Biochemist: The target is an Arc family DNA-binding protein from Acinetobacter.

Target sequence: MARTDPQLNLRIPEDLKLRIENSAKLSGRSINSEAIHLFNVGLSAPEVADFINELENKISNLESENMDLHMQLIESESEKMDQLIEYQDKYFEQQDELIKLHQEMLKIFQKNSGLTKE

Starting binder sequence: MTLIEVAEEILRAQRANLRRARRVNRLSRRMRSGRIPPTEAARRAVEDEFFRIVRQGLRNARRAARTFSRLLRQ

The predicted pose of the binder on its target:
């Protein structure tokens, strides 16, 4: 921690102080570093919750699309290869979006834990 | 294994699964471009492999959602 960082002076309940101390001990970080981590997690929580909701929505959409395309393949023998290729192309786009979302969430948690690669 | 390490493993699994899907797509396109229609057995094998890939992708995505939810509650 740099000497030029500003100070934030807080009075907190004893129960919370003990919880922070235990969390720091379990993580192997100083109390100051653990407090910074916990603040970053808390401040990130709405963004992470939004990302989780988006991920869940994408999963639900993929499940529906897979069911629909599977039904189409059962029903149309003469067009099955074209339909399969169309589904594959859409699947790639959806998976690239999911991977990007996963990476963004990982960066948030890695940064908050101090595990970010340089 | 930490939850962050689990999330990292899932990302690797997602990427590996997508690479498998791209290989199946190349085979699908080669079968479509042939002057002789593919056999029903070959077409079905490609379809079956792709749906296995999709199911695995859904499993990976569900694991990811659970892992990030647990990370948020930590």
């Amino acid at each position: 921690m740099a000497r030029t960082d500003p100070q934030l002076n807080l009075r907190i309940p004893e129960d919370l102080k003990l919880r922070i101390e235990n969390s720091a001990k379990l993580s192997g970080r100083s109390i100051n570093s653990e407090a910074i981590h916990l603040f970053n997690v808390g401040l990130s929580a709405p963004e992470v919750a939004d990302f989780i909701n988006e991920l869940e929505n994408k999963i639900s959409n993929l499940e529906s699309e897979n069911m629909d395309l599977h039904m189409q393949l059962i029903e149309s023998e003469s067009e099955k290869m074209d339909q399969l290729i169309e589904y594959q192309d859409k699947y790639f786009e959806q998976q690239d979006e999911l991977i990007k979302l996963h990476q963004e969430m990982l960066k948030i948690f890695q940064k908050n834990s101090g595990l970010t690669k340089e | 294994m930490t939850l962050i390490e689990v999330a990292e493993e899932i990302l690797r699994a997602q990427r590996a699964n997508l690479r498998r899907a791209r290989r199946v797509n190349r085979l699908s396109r080669r079968m479509r471009s042939g002057r002789i229609p593919p056999t029903e057995a070959a077409r079905r094998a490609v379809e079956d492999e792709f749906f296995r890939i999709v199911r695995q992708g859904l499993r990976n995505a569900r694991r990811a959602a659970r892992t990030f939810s647990r990370l948020l509650r930590q």

All structures and outcomes here are computed predictions, not experimental measurements.

Does the Q14I variant hold on to the target more tightly?

Structural biologist: Seemingly not; its predicted grip stays similar. Gln14, in the binder's first helix, lies against the target's Ile99 and His102 and hydrogen-bonds to that histidine. Isoleucine has no polar group to offer and keeps only Ile99, so the hydrogen bond appears dispensable. The starting design stays.

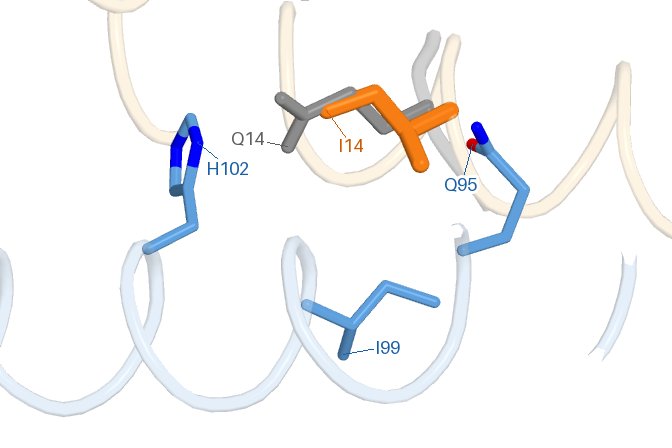
Q14I beside the target's Gln95, Ile99 and His102, with the old side chain gray, the new one orange and target residues blue. Here and below, any dashes link polar atoms that lie close in one sampled model; the text goes by what most predictions agree on, which may be fewer bonds.

Biochemist: My colleague thinks F50L binds more poorly than the best design so far. Is that true?

Structural biologist: No, predicted binding is comparable. Phe50, in the binder's second helix, nestles among the target's Leu84, Tyr87, Gln88 and Tyr91. The smaller leucine reaches only Tyr87 and Gln88, but the binder's Glu47 and Val54 pick up contacts with that patch, which may compensate. Phe50 is kept.

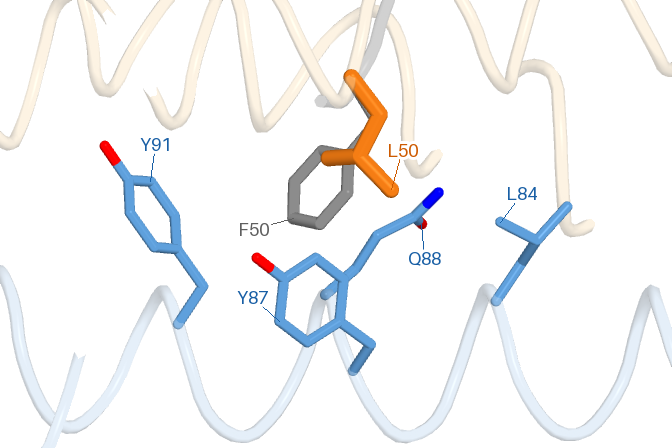
F50L with the target's Leu84, Tyr87, Gln88 and Tyr91.

Biochemist: With R22M/F50K, is binding tightened or loosened?

Structural biologist: Loosened, by the look of the prediction, and the pair is dropped. Originally, Arg22 in the binder's first helix touches the target's Phe92 and forms a salt bridge with Asp96. Methionine cannot form that bridge, and lysine brings a charge to Phe50's largely hydrophobic site. Either could matter, but the variant's placement is too uncertain to read new contacts from.

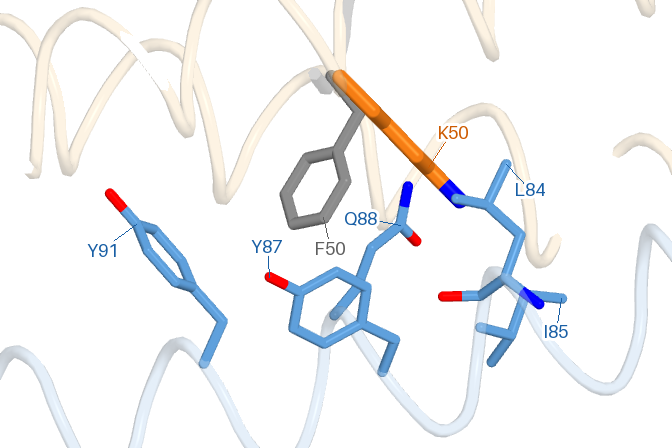
F50K, with the variant laid onto the earlier design's pose, near the target's Leu84, Ile85, Tyr87, Gln88 and Tyr91.

Biochemist: What's R62K/A65L likely to do to binding?

Structural biologist: It is predicted to enhance it greatly, and this becomes the best design so far. Both positions are in the binder's second helix. Lys62 preserves the arginine's salt bridge with the target's Glu63 and also rests against Ile59. Ala65 reaches only the target's Leu55, whereas leucine spans Leu55, Glu56 and Ile59. Better coverage of this hydrophobic stretch is a plausible reason, though neither substitution can be credited alone.

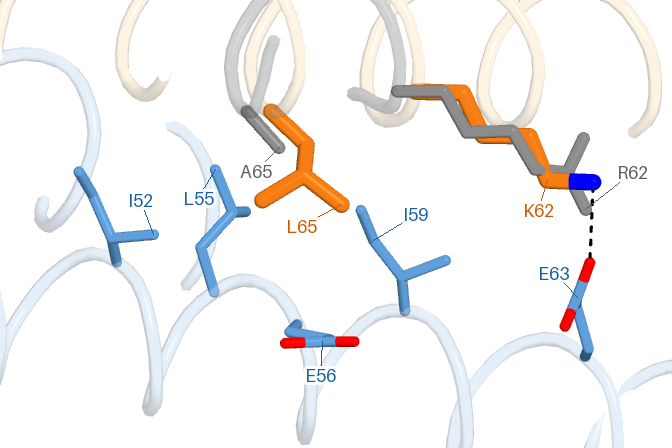
R62K/A65L with the target's Ile52, Leu55, Glu56, Ile59 and Glu63.

Biochemist: Could F51L boost predicted affinity for the target?

Structural biologist: No, it is predicted to reduce binding, so Phe51 stays. This second-helix ring sits against the target's His70 and Leu73. Leucine keeps Leu73 but trades His70 for the target's Leu69. Farther along, the binder's Phe68 and Leu72 lose touch with the target's Ile52 and Ala49, respectively, so the cost may not be purely local.

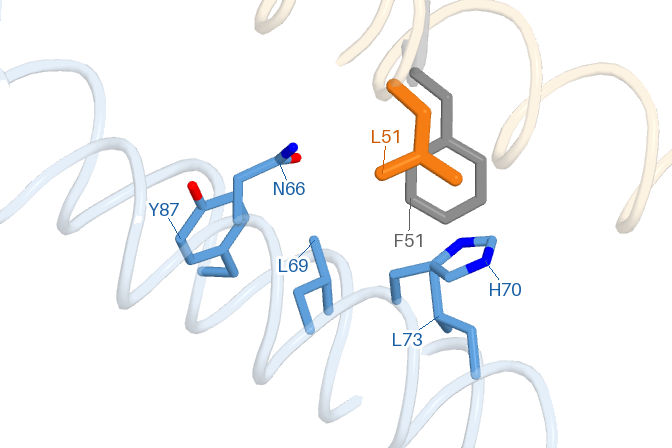
F51L with the target's Asn66, Leu69, His70, Leu73 and Tyr87.

Biochemist: Does F50Y give the binder a firmer hold?

Structural biologist: Seemingly not; its predicted grip loosens greatly, and it is set aside. Tyrosine retains the phenylalanine's contacts with the target's Leu84, Gln88 and Tyr91, reaches Leu69, and hydrogen-bonds to the backbone of Tyr87 instead of packing against that residue. The contacts alone don't explain the drop. Since leucine is tolerated here, the site may resist burying a polar hydroxyl.

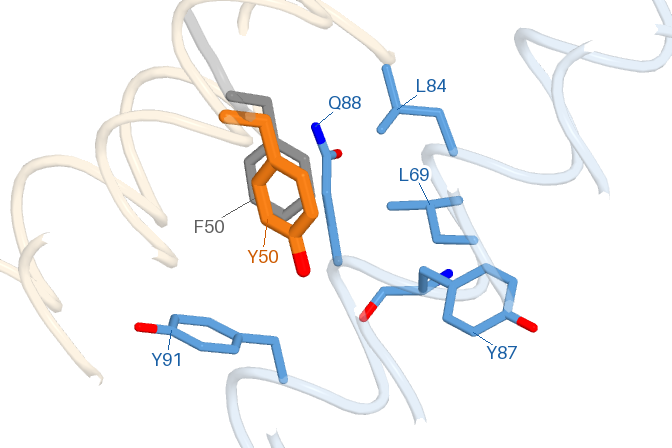
F50Y with the target's Leu69, Leu84, Tyr87, Gln88 and Tyr91.

Biochemist: Is my colleague right that S69R weakens binding?

Structural biologist: No, it is predicted to bind more strongly, and it is carried forward. Ser69, late in the binder's second helix, only grazes the target's Ile52. Arginine is long enough to form a salt bridge with the target's Glu56. The gain probably comes from giving a nearly idle position a charge that complements this acidic surface.

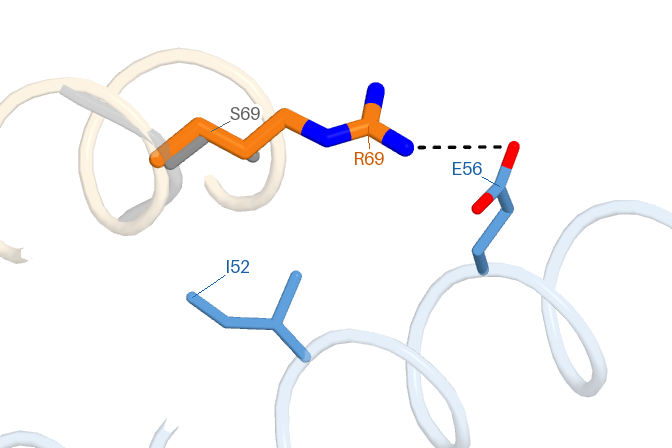
S69R with the target's Ile52 and Glu56.

Biochemist: And with L58R, does binding tighten or loosen?

Structural biologist: It loosens sharply in the prediction, so the substitution is discarded. Leu58, midway along the binder's second helix, leans on the target's Glu63. Arginine keeps that contact and adds a salt bridge, while the binder's Val54 loses the target's Asn66. Perhaps this position is too enclosed for an ion pair to repay the cost of stripping water from the charge.

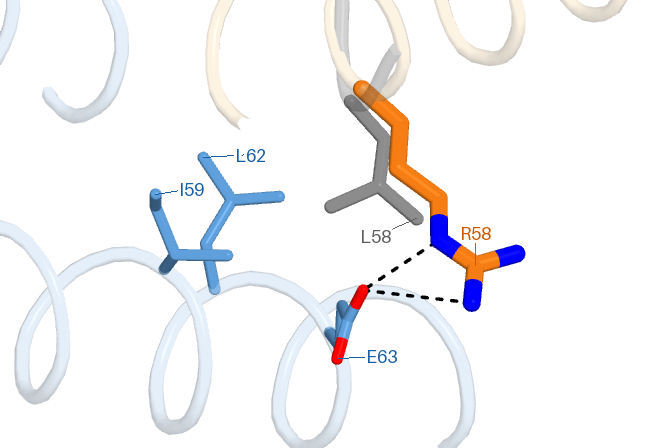
L58R with the target's Ile59, Leu62 and Glu63.

Biochemist: What is A61I likely to do?

Structural biologist: It is expected to diminish binding a great deal, so Ala61 remains. This second-helix alanine touches the target's Ile59, and isoleucine reaches Leu98 as well. Yet the binder's Gln14, Ala21 and Leu72 lose packing against the target's His102, Phe92 and Ala49, respectively. Such scattered losses suggest that the branched side chain wedges the helices out of position.

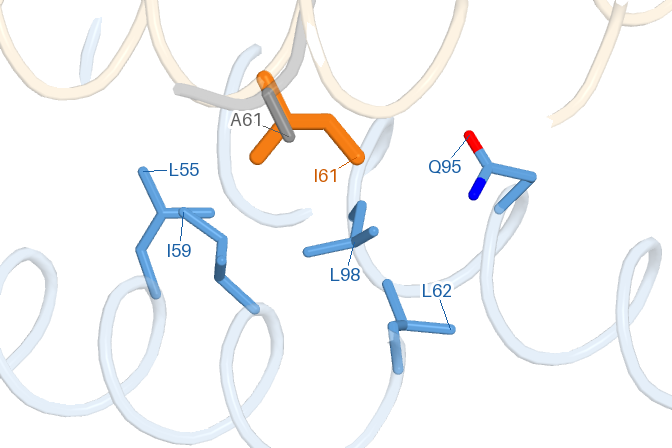
A61I with the target's Leu55, Ile59, Leu62, Gln95 and Leu98.

Biochemist: Could L58F strengthen binding?

Structural biologist: Yes, it is predicted to, and this is now the best design so far. Where leucine meets only the target's Glu63, phenylalanine spreads across Leu62, Glu63 and Asn66. Amid other shifts, the backbone of the binder's Ile53 gains a hydrogen bond to the target's Tyr91. A broad, uncharged ring seems to fill this space without the penalty a charge may carry.

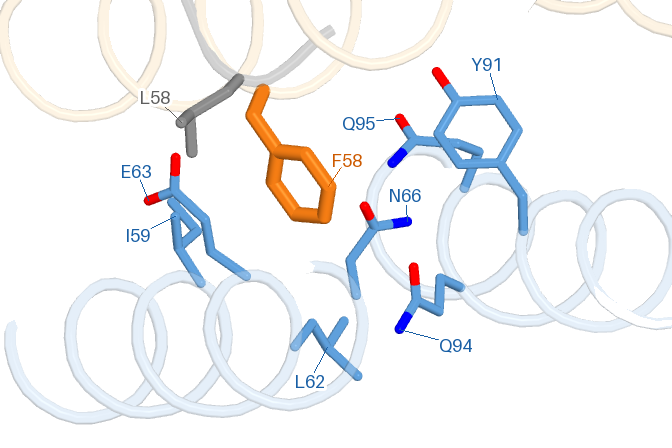
L58F with the target's Ile59, Leu62, Glu63, Asn66, Tyr91, Gln94 and Gln95.

Biochemist: Does the F51T variant grip the target more tightly?

Structural biologist: Seemingly not; the predicted grip is similar, and Phe51 is retained. The ring now contacts the target's His70, Leu73 and Tyr87, while threonine touches only His70. A large side chain therefore looks unnecessary. Keeping His70 might be what separates threonine from leucine, but those variants come from different parent designs, so the comparison is uncertain.

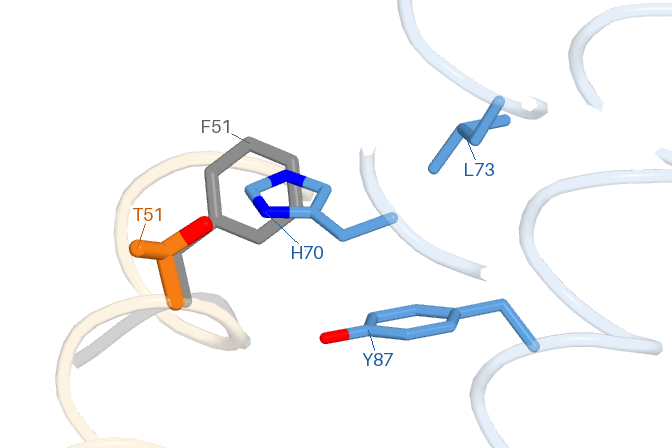
F51T with the target's His70, Leu73 and Tyr87.

Biochemist: My colleague expects I53V to bind more poorly. Does it?

Structural biologist: No, computed binding is comparable, and Ile53 stays. This second-helix residue of the binder lies against the target's Tyr91 and hydrogen-bonds to it through the backbone. Valine, one carbon smaller and similarly branched, does both, so the extra carbon apparently contributes little.

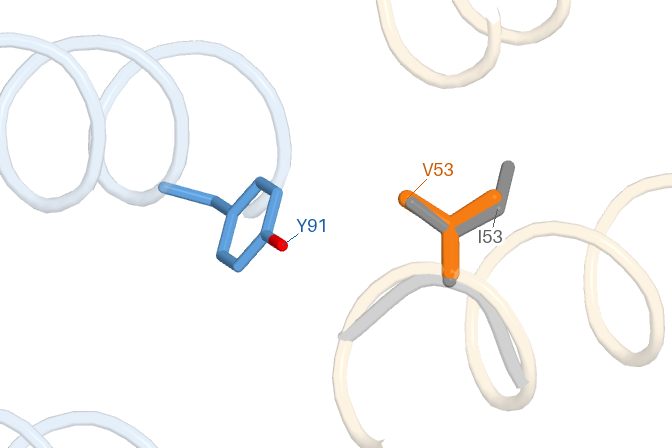
I53V with the target's Tyr91.

Biochemist: Is binding tightened or loosened with A21W?

Structural biologist: Neither, according to the prediction, so it is not adopted. Ala21, in the binder's first helix, touches the target's Tyr91 and Phe92. Tryptophan keeps both, adds Gln88 and hydrogen-bonds to its backbone. Meanwhile the binder's Arg22 loses the target's Phe92, and its Leu18 exchanges Gln95 for Ile99. There is room for bulk, but gains and losses may cancel.

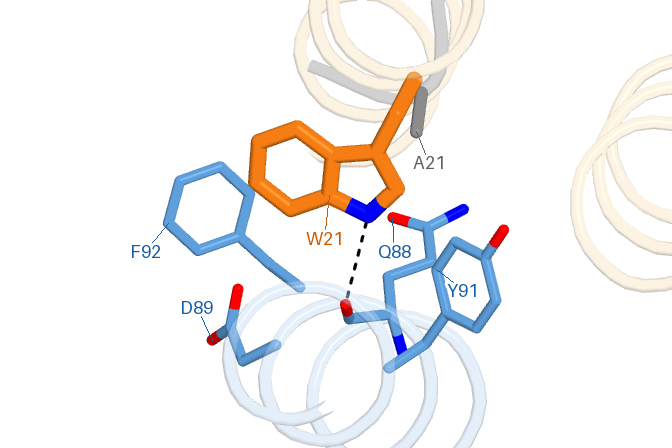
A21W with the target's Gln88, Asp89, Tyr91 and Phe92.

Biochemist: What effect is F68Y likely to have on binding?

Structural biologist: Little or none is predicted, and Phe68 is kept. It sits late in the binder's second helix, surrounded by the target's Ile52, Leu55, His102, Met105, Leu106 and Phe109. Tyrosine keeps all but Leu106 and hydrogen-bonds to both the side chain and backbone of His102. Those bonds may just pay for burying the hydroxyl.

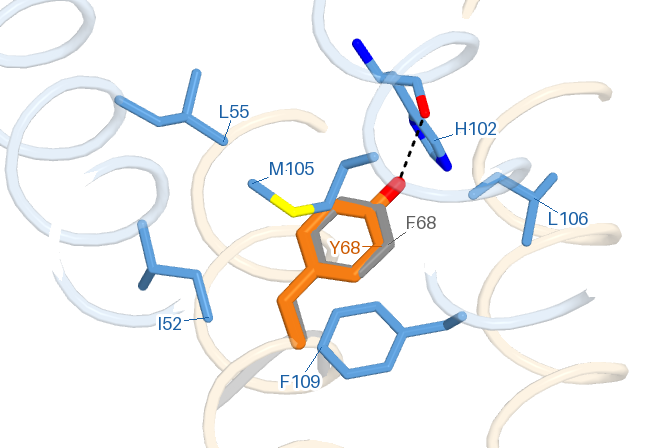
F68Y with the target's Ile52, Leu55, His102, Met105, Leu106 and Phe109.

Biochemist: Could F58G raise affinity?

Structural biologist: No, the modelled affinity falls, so Phe58 stays. Glycine gives up the ring's contacts with the target's Leu62, Glu63 and Asn66 and makes no lasting ones of its own. It also tends to destabilize helices. The result supports the idea that this position needs nonpolar bulk.

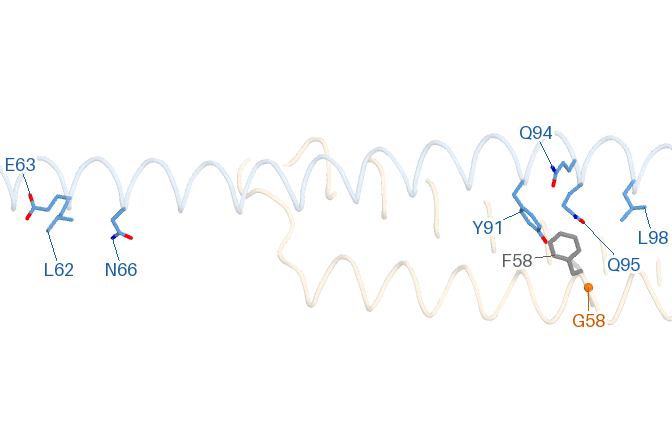
F58G with the target's Leu62, Glu63, Asn66, Tyr91, Gln94, Gln95 and Leu98.

Biochemist: Does L18Q/F58N hold the target more tightly?

Structural biologist: Seemingly not; its predicted grip is far weaker, and both substitutions are dropped. Leu18, in the binder's first helix, rests on the target's Phe92 and Gln95, whereas glutamine hydrogen-bonds to Asp96 instead. Asn58 merely brushes the residues that phenylalanine covers, and the binder's Ile53 loses the target's Tyr91. Trading hydrophobic packing for polar groups probably hurts, though the blame cannot be divided.

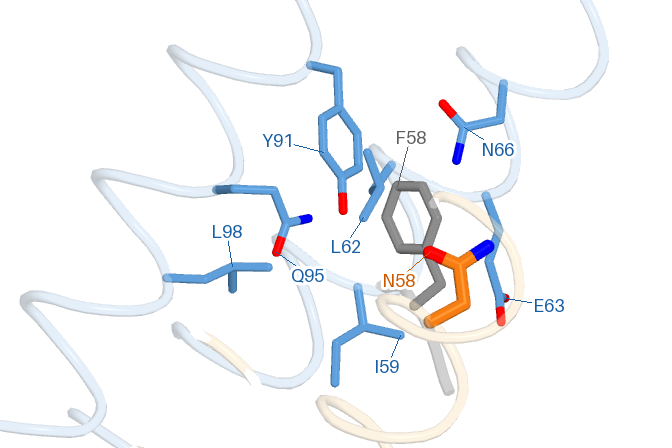
F58N with the target's Ile59, Leu62, Glu63, Asn66, Tyr91, Gln95 and Leu98.

Biochemist: Is R43L a poorer binder, as my colleague suspects?

Structural biologist: No, predicted binding is about level, and Arg43 remains. Early in the binder's second helix, it lies against the target's Met81, and leucine does the same. At this stage the arginine has no salt bridge to the target, so its hydrocarbon stem may be all this contact uses.

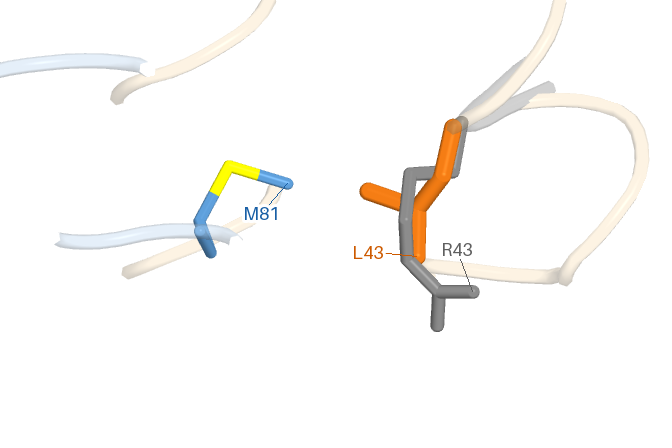
R43L with the target's Met81.

Biochemist: Does R22N tighten or loosen binding?

Structural biologist: Seemingly neither, in the prediction, so Arg22 is kept. Asparagine still touches the target's Phe92 but gives up the salt bridge with Asp96, which thus looks expendable. That points toward lysine as the trouble in R22M/F50K, although methionine is never tested alone.

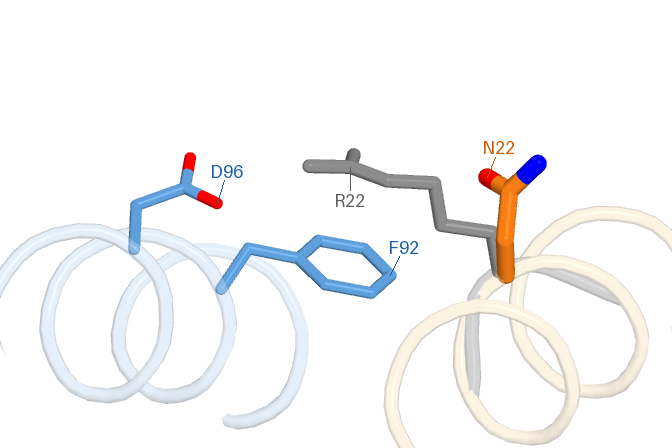
R22N with the target's Phe92 and Asp96.

Biochemist: Which design is best overall?

Structural biologist: The one carrying L58F/R62K/A65L/S69R. It is predicted to bind far better than the starting design, and its interface is modelled with confidence.

Final binder sequence: MTLIEVAEEILRAQRANLRRARRVNRLSRRMRSGRIPPTEAARRAVEDEFFRIVRQGFRNAKRALRTFRRLLRQ

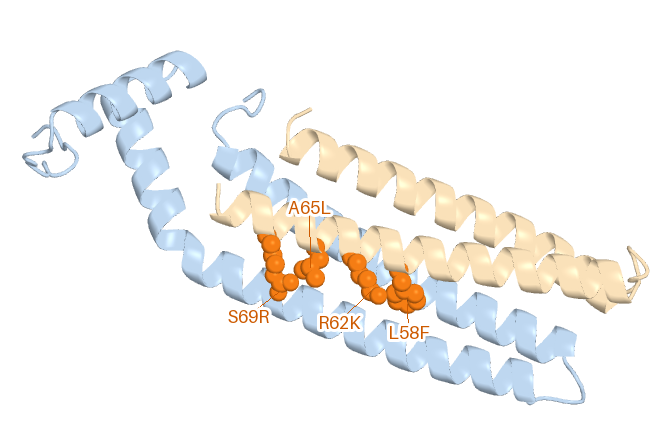
The whole final complex, with the target pale blue, the binder pale orange and side chains that differ from the start as orange spheres.

Biochemist: What does this target want from a binder?

Structural biologist: The predictions favor close, mostly nonpolar packing along the binder's second helix. That means phenylalanine at 58 against the target's Leu62, Glu63 and Asn66, a small residue at 61 facing Ile59, and a hydrocarbon side chain at 50 beside Tyr87 and Gln88. Leu65, covering the target's Leu55 and Ile59, is favored together with Lys62. Positive charge suits positions 62 and 69, opposite the target's Glu63 and Glu56, and either phenylalanine or tyrosine serves at 68 near its His102 and Phe109.

The binder's first helix runs along the target from Met81 to Gln110, and positions 14, 21 and 22 tolerate the single substitutions tried, as do 43 and 53 in the second helix. The predictions disfavor arginine or glycine at 58, isoleucine at 61, tyrosine at 50 and leucine at 51, and less certainly lysine at 50 and the Gln18/Asn58 pair. An added hydrogen bond or salt bridge seems to help only where the side chain also suits its surroundings.